# Side-chain changes in a nanobody directed at an anti-sigma factor antagonist

The target was an anti-sigma factor antagonist from Micrococcaceae, possibly a single domain of it: MQFEVEPTGGDGAVIRLSGRLNMIAAPLFRELVTRIVDQEGRTRIVVDLAGTDFMDSTGLGALISGLKTTRLAGGDLRIAQACAGGTCGGHDR

The starting binder was a nanobody (VHH): QVQLQESGGGLVQPGGSLRLSCAASGSISGIDFMGWYRQPPGKQREWVATIFSGGVIIYADSVKGRFAISRDNAKNTVYLQMNDLKPEDTAVYYCNALLGDDDSWGQGTQVTVSS

The predicted pose of the binder on its target:
Amino acid sequence: MQFEVEPTGGDGAVIRLSGRLNMIAAPLFRELVTRIVDQEGRTRIVVDLAGTDFMDSTGLGALISGLKTTRLAGGDLRIAQACAGGTCGGHDR
Amino acid sequence: QVQLQESGGGLVQPGGSLRLSCAASGSISGIDFMGWYRQPPGKQREWVATIFSGGVIIYADSVKGRFAISRDNAKNTVYLQMNDLKPEDTAVYYCNALLGDDDSWGQGTQVTVSS
């Protein structure tokens, strides 16, 4: 699992996930969101799942935790992916 | 204070299909996501599928290619189309929604896959 972070504006970031968001990656994602919020002050996050090819309940829990972390800091977390409406193969935002 | 009501459960033979519905009502402005979990007999509840407010869909690996989640925004209703059903899909299926810090759950609908 790899995370690519792109700052956007003064208080935003995009996190691009590649690989599997599972039991191993989920705590790393939680730590990443916490660092972006607490240390960089970026509270408006978009998580792009286009490169994610596996998800389980631990991965979903990490996304929910990230949403709560950003909202406690006065921001938000949004999910983006090209795979809306089915299996991964199309783009719709 | 989102209220969720599941429907569509029942008894079906292996290889069959079933469509579950989950209608959201009450204070539904700003729902972050809706989705499905299931609890097989004697096992812990497990995640099945989620649709986020922006339309992004994710599935547990065990149901990819067989189940399809969809949403009717006008009715605030989420559907789970279950195809090629197997005995291991037998479970109580729960609808779930997140609004702010609050998780909301339905009462569940039983799906039984048996010959």

The target site combined a helical face, running from Ser57 to Arg71, with a strand carrying Ile79 and Ala80 and neighbouring loops. The nanobody met the helical face with CDR1, the strand and the Met55 loop with CDR2, and the stretch from Phe54 to Leu60 with framework residues Trp47 and Asp61. Numbering ran sequentially along each chain, without an antibody scheme. All structures and effects on binding came from computation, and none was measured. Each step altered the current lead and was compared with it.

## CDR1 and the helical face

Step 1 made the change F33M, where the binder's phenylalanine rested against target Ile64. It was predicted to improve binding greatly, and the variant became the current lead. Met33 kept the contact, and binder Leu98 in CDR3 now reached Ile64 too. A slender, flexible side chain probably fitted the helix better than a rigid ring and left room for the leucine.

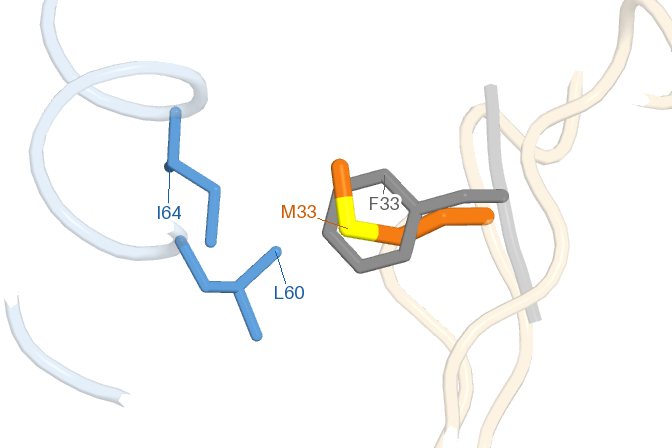
F33M is shown beside target Leu60 and Ile64, with the old side chain gray, the new one orange and target residues blue. Throughout, dashed lines are the polar contacts of just the one model drawn; the text counts only contacts that most of the models share.

## CDR2, the strand and the Met55 loop

Step 2 introduced G54S at a binder glycine with no lasting target contact. The change was predicted to be tolerated, with no clear gain, and was not kept. The serine formed a hydrogen bond to the backbone of target Ile79, which may only have repaid the cost of displacing water.

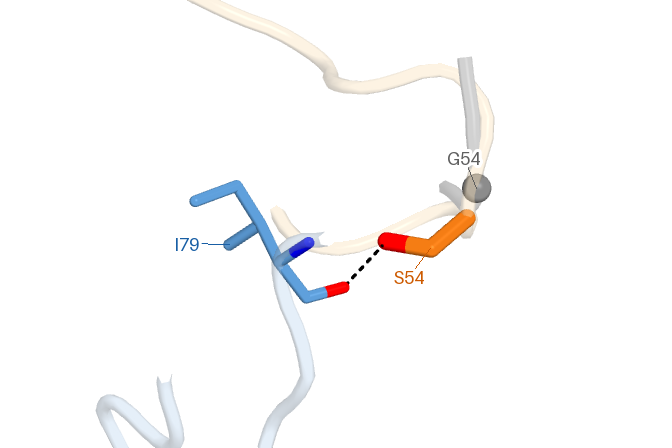
G54S is shown beside target Ile79.

In step 3, F52I replaced a binder ring that lay against target Leu60 and Ile79. This was predicted to be severely damaging and was discarded. No reliable bound arrangement emerged. A shorter, branched side chain may have failed to span the gap between helix and strand.

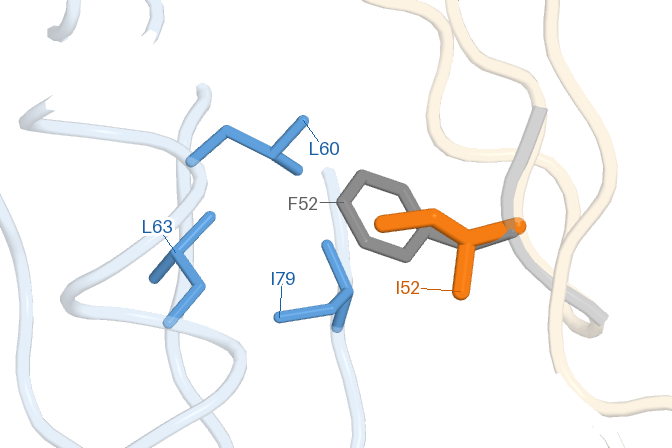
F52I is overlaid on the earlier pose, with target Leu60, Leu63 and Ile79.

Step 4, Y59W, enlarged a binder tyrosine that only grazed target Met55. Binding was predicted to be greatly impaired, so tyrosine stayed. The variant could not be placed on the target with confidence, and so faint an original contact did not explain the loss.

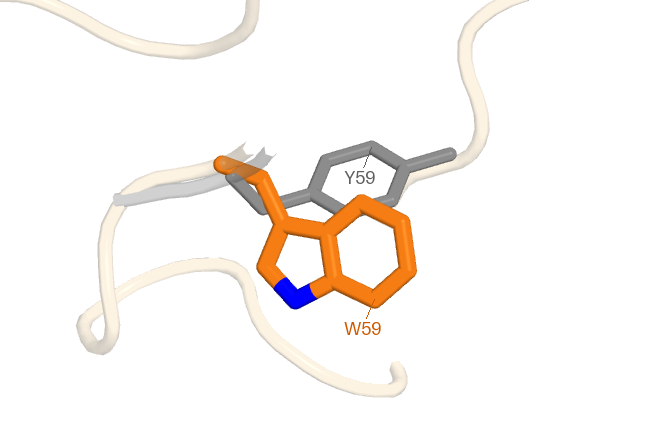
Y59W is overlaid on the earlier pose, with no target residue near enough to draw.

Step 5 combined M33F and Y59L, replacing the binder residues that touched target Ile64 and brushed target Met55, respectively. The pair was predicted to be strongly damaging and was dropped. Phe33 still met Ile64, but Leu59 made no steady contact, binder Leu98 lost Ile64, and binder Phe52 lost target Leu60. Undoing step 1 could have accounted for the decline, leaving the effect of Y59L uncertain.

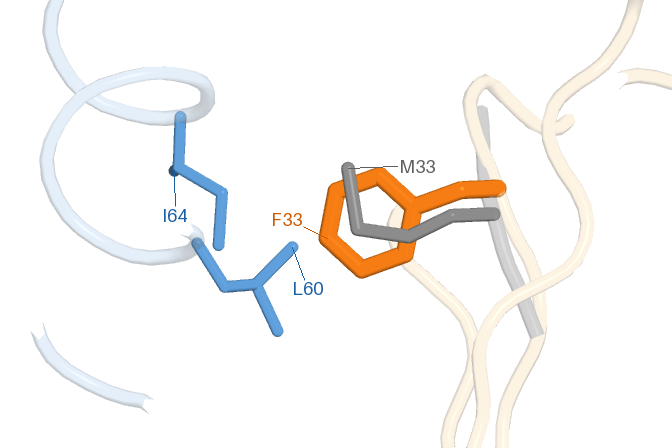
M33F is shown beside target Leu60 and Ile64.

Step 6 paired F52L with I58P. Binder Phe52 had contacted target Leu60 and Ile79, and binder Ile58 had leaned on target Met55. Together the changes were predicted to impair binding severely, and neither was retained. The complex had no dependable geometry. Either loss of the ring or distortion of the binder's strand by proline could have been responsible.

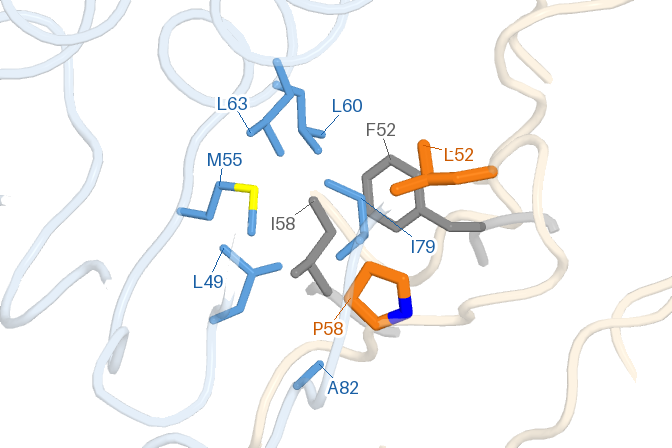
F52L and I58P are shown with target Leu49, Met55, Leu60, Leu63, Ile79 and Ala82.

## The three CDRs along the helix and strand

In step 7, D101A removed a CDR3 carboxylate that lay just within reach of target Lys68. It was predicted to be neutral and was not adopted. Alanine likewise only skimmed the lysine, while binder Thr50 took over from Phe52 in touching target Leu60. The aspartate's charge apparently contributed little.

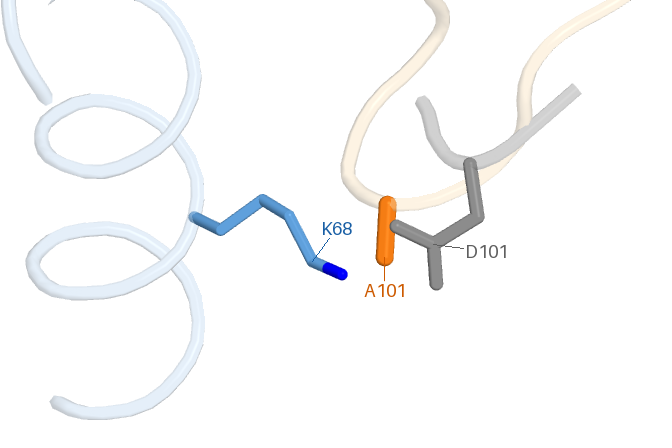
D101A is shown beside target Lys68.

Step 8 tested M33I at the binder methionine resting on target Ile64. This was predicted to impair binding, and methionine was retained. Isoleucine still touched Ile64, and target Leu60 again exchanged binder Phe52 for Thr50. That exchange had appeared harmless in step 7, so the likelier cause was that a branched side chain, like the original ring, adapted less well than methionine.

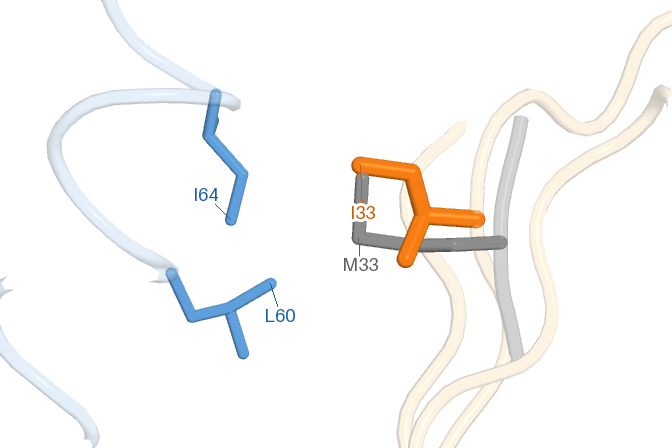
M33I is shown beside target Leu60 and Ile64.

Step 9 brought together D32L and V56W. Binder Asp32 had contacted target Leu67 and formed a salt bridge with target Arg71, while binder Val56 sat against target Ile79, Ala80 and Gln81. A large impairment of binding was predicted, and the pair was set aside. The binding mode became uncertain. Loss of the salt bridge and crowding by tryptophan were both plausible causes and could not be separated.

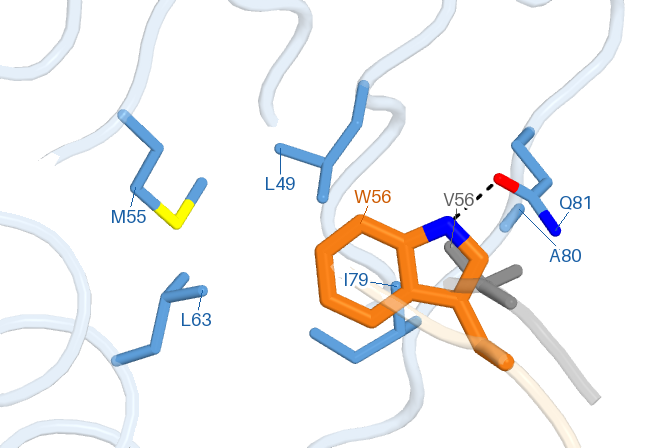
V56W is shown with target Leu49, Met55, Leu63, Ile79, Ala80 and Gln81.

Step 10, F52M, exchanged the binder ring between target Leu60 and Ile79 for a flexible chain. The change was predicted to be highly damaging and was not carried forward. No trustworthy complex was obtained, suggesting that length and hydrophobicity could not substitute for a broad, flat surface.

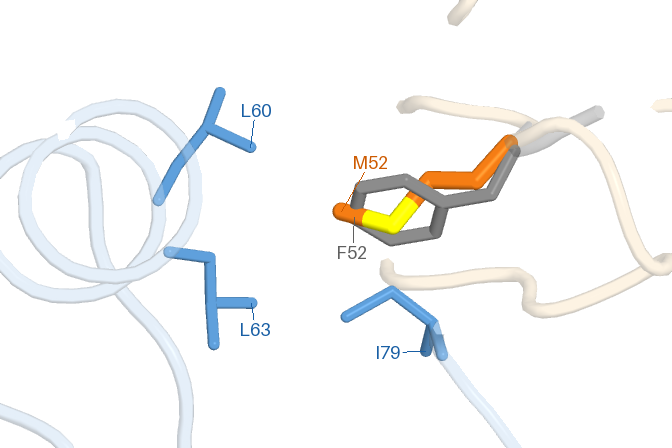
F52M is overlaid on the earlier pose, with target Leu60, Leu63 and Ile79.

Step 11 placed a large aromatic residue, through D101W, at the binder position that grazed target Lys68. It was predicted to be tolerated without benefit, so aspartate remained. Tryptophan settled against target Lys68 and Leu72. Since alanine had fared similarly, this position probably lay at an exposed rim where added contact mattered little.

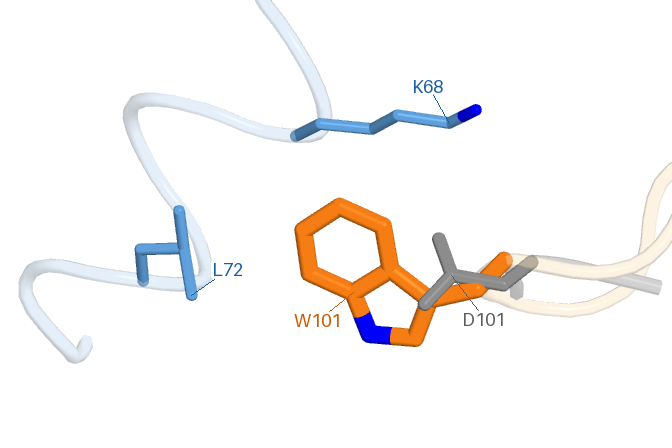
D101W is shown beside target Lys68 and Leu72.

In step 12, F52K put a positive charge in place of the binder ring touching target Leu60 and Ile79. Binding was predicted to be sharply impaired, and the current lead stood. The variant's placement was unresolved. Lysine lacked the ring and would presumably also have carried its charge into hydrophobic surroundings.

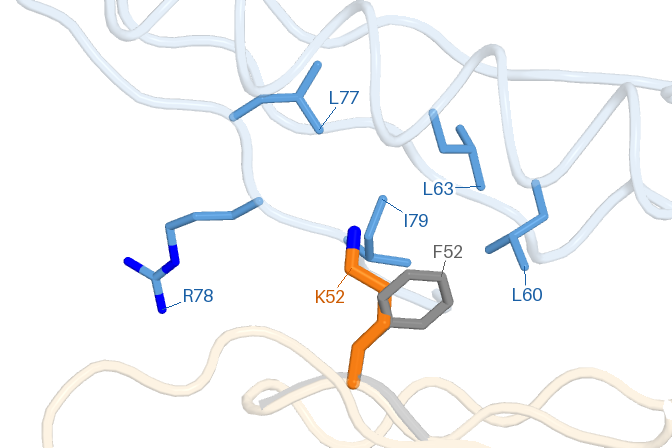
F52K is overlaid on the earlier pose, with target Leu60, Leu63, Leu77, Arg78 and Ile79.

Step 13 joined D32A, at the binder aspartate engaging target Leu67 and Arg71, with F52Y, at the ring on target Leu60 and Ile79. The combination was predicted to be very damaging and was abandoned. It gave no credible bound structure. Alanine could not form the salt bridge, and tyrosine added a hydroxyl near nonpolar residues, but neither change was tested alone.

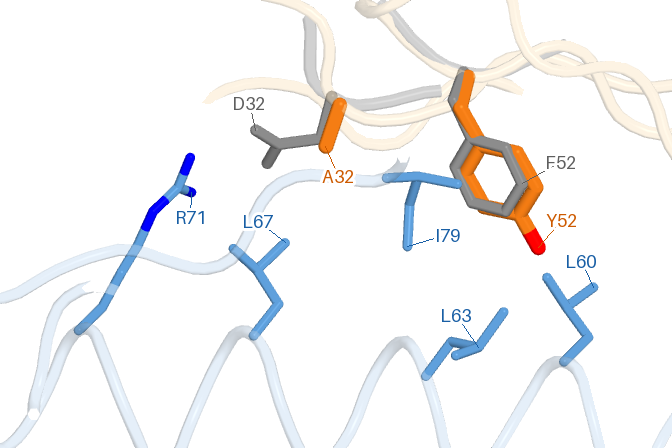
D32A and F52Y are overlaid on the earlier pose, with target Leu60, Leu63, Leu67, Arg71 and Ile79.

## CDR2 around target Met55 and Ile79

Step 14, I58V, shortened by one carbon the binder side chain resting on target Met55. This was predicted to be advantageous, and the variant became the current lead. Valine preserved that contact, and binder Thr50 joined Phe52 on target Leu60. The smaller residue may have let CDR2 settle more closely while still covering the methionine.

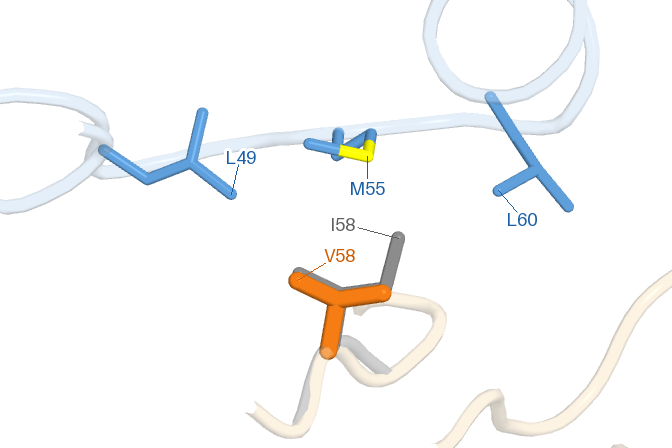
I58V is shown with target Leu49, Met55 and Leu60.

Step 15 used V58G to remove the binder side chain on target Met55 altogether. A severe impairment of binding was predicted, and valine was kept. No convincing complex formed in the model. Glycine probably left a cavity and loosened the strand, so a smaller residue seemed useful only while hydrophobic contact survived.

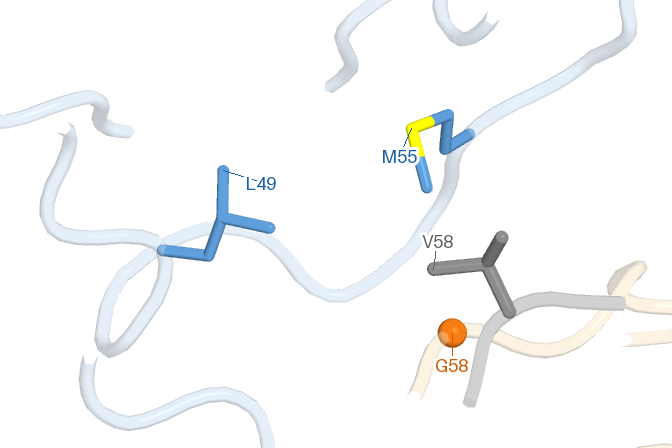
V58G is shown with target Leu49 and Met55.

In step 16, F52V put a small branched residue in place of the binder ring spanning target Leu60 and Ile79. It was predicted to be strongly damaging and was discarded. The bound orientation was again uncertain, consistent with a space that needed the ring's size and shape.

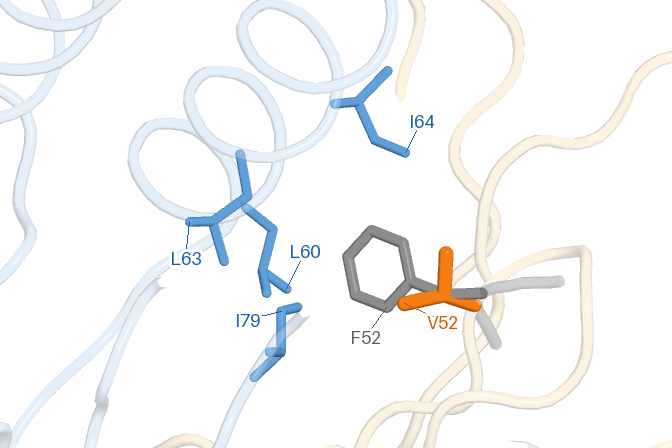
F52V is shown with target Leu60, Leu63, Ile64 and Ile79.

Step 17 combined S53N and G54S, at binder residues that had no persistent target contact. The pair was predicted to improve binding, and both changes entered the current lead. Ser54 hydrogen-bonded to the backbone of target Ile79, whereas Asn53 made no steady contact. The same bond had brought no clear gain in step 2, so contacts alone did not explain the result. Asn53 or the newly acquired Val58 may have helped position the loop, but S53N was never tested separately.

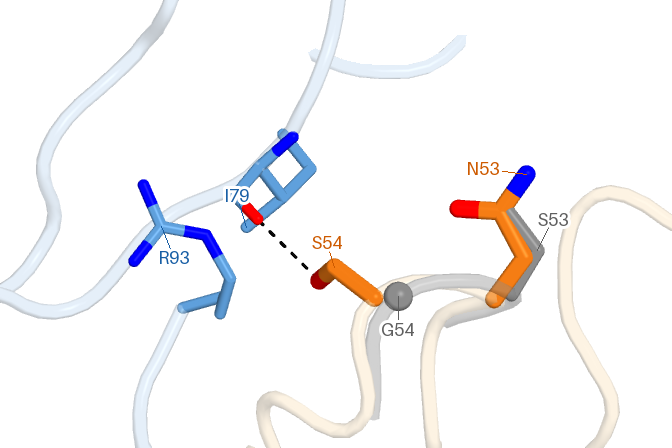
S53N and G54S are shown with target Ile79 and Arg93.

Step 18 made I57T at a binder isoleucine lacking any stable target contact. The change was predicted to be tolerated, with binding essentially unchanged, and was not retained. Threonine also stayed clear of the target, which probably explained why the added polarity made little difference.

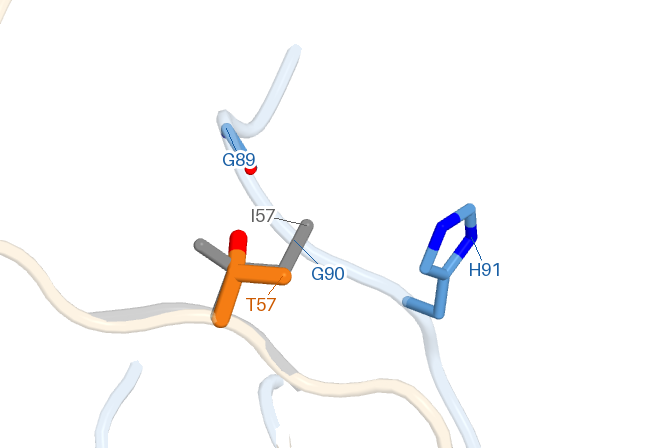
I57T is shown with target Gly89, Gly90 and His91.

## The assembled interface

The best design carried F33M, S53N, G54S and I58V and was predicted, with a confidently modelled interface, to bind far better than the starting nanobody: QVQLQESGGGLVQPGGSLRLSCAASGSISGIDMMGWYRQPPGKQREWVATIFNSGVIVYADSVKGRFAISRDNAKNTVYLQMNDLKPEDTAVYYCNALLGDDDSWGQGTQVTVSS

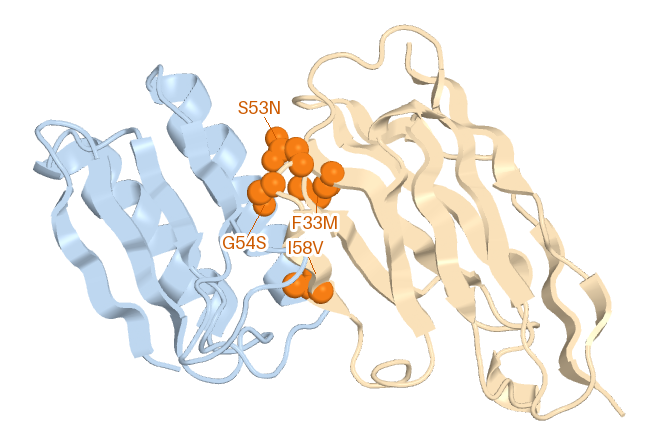
The final complex is shown with the target pale blue, the binder pale orange and side chains differing from the start as orange spheres.

The predictions favored closely fitted hydrophobic side chains at three binder positions. These were flexible methionine at 33 against target Ile64, accompanied by binder Leu98; phenylalanine at 52 between target Leu60 and Ile79; and compact valine at 58 on target Met55. They also favored Asn53 and Ser54 as a pair, with the serine bonded to the target strand's backbone.

Other modelled contacts were not tested individually. Binder Asp32 paired with target Arg71, binder Val56 covered target Ile79 to Gln81, and binder Thr50 touched target Leu60. In the framework, Trp47 lay across target Met55, Asp56, Ser57 and Leu60, Asp61 met target Phe54, and Lys64 hydrogen-bonded to the backbone of target Asp53.

Binder positions 57 and 101 accepted the replacements tried, with no predicted gain. The predictions argued against non-aromatic residues at binder position 52, phenylalanine or isoleucine at 33, glycine at 58 and tryptophan at 59. They also suggested caution with proline at 58, tryptophan at 56, tyrosine at 52, leucine at 59 and loss of the acid at 32, although these were seen only in combination with other changes.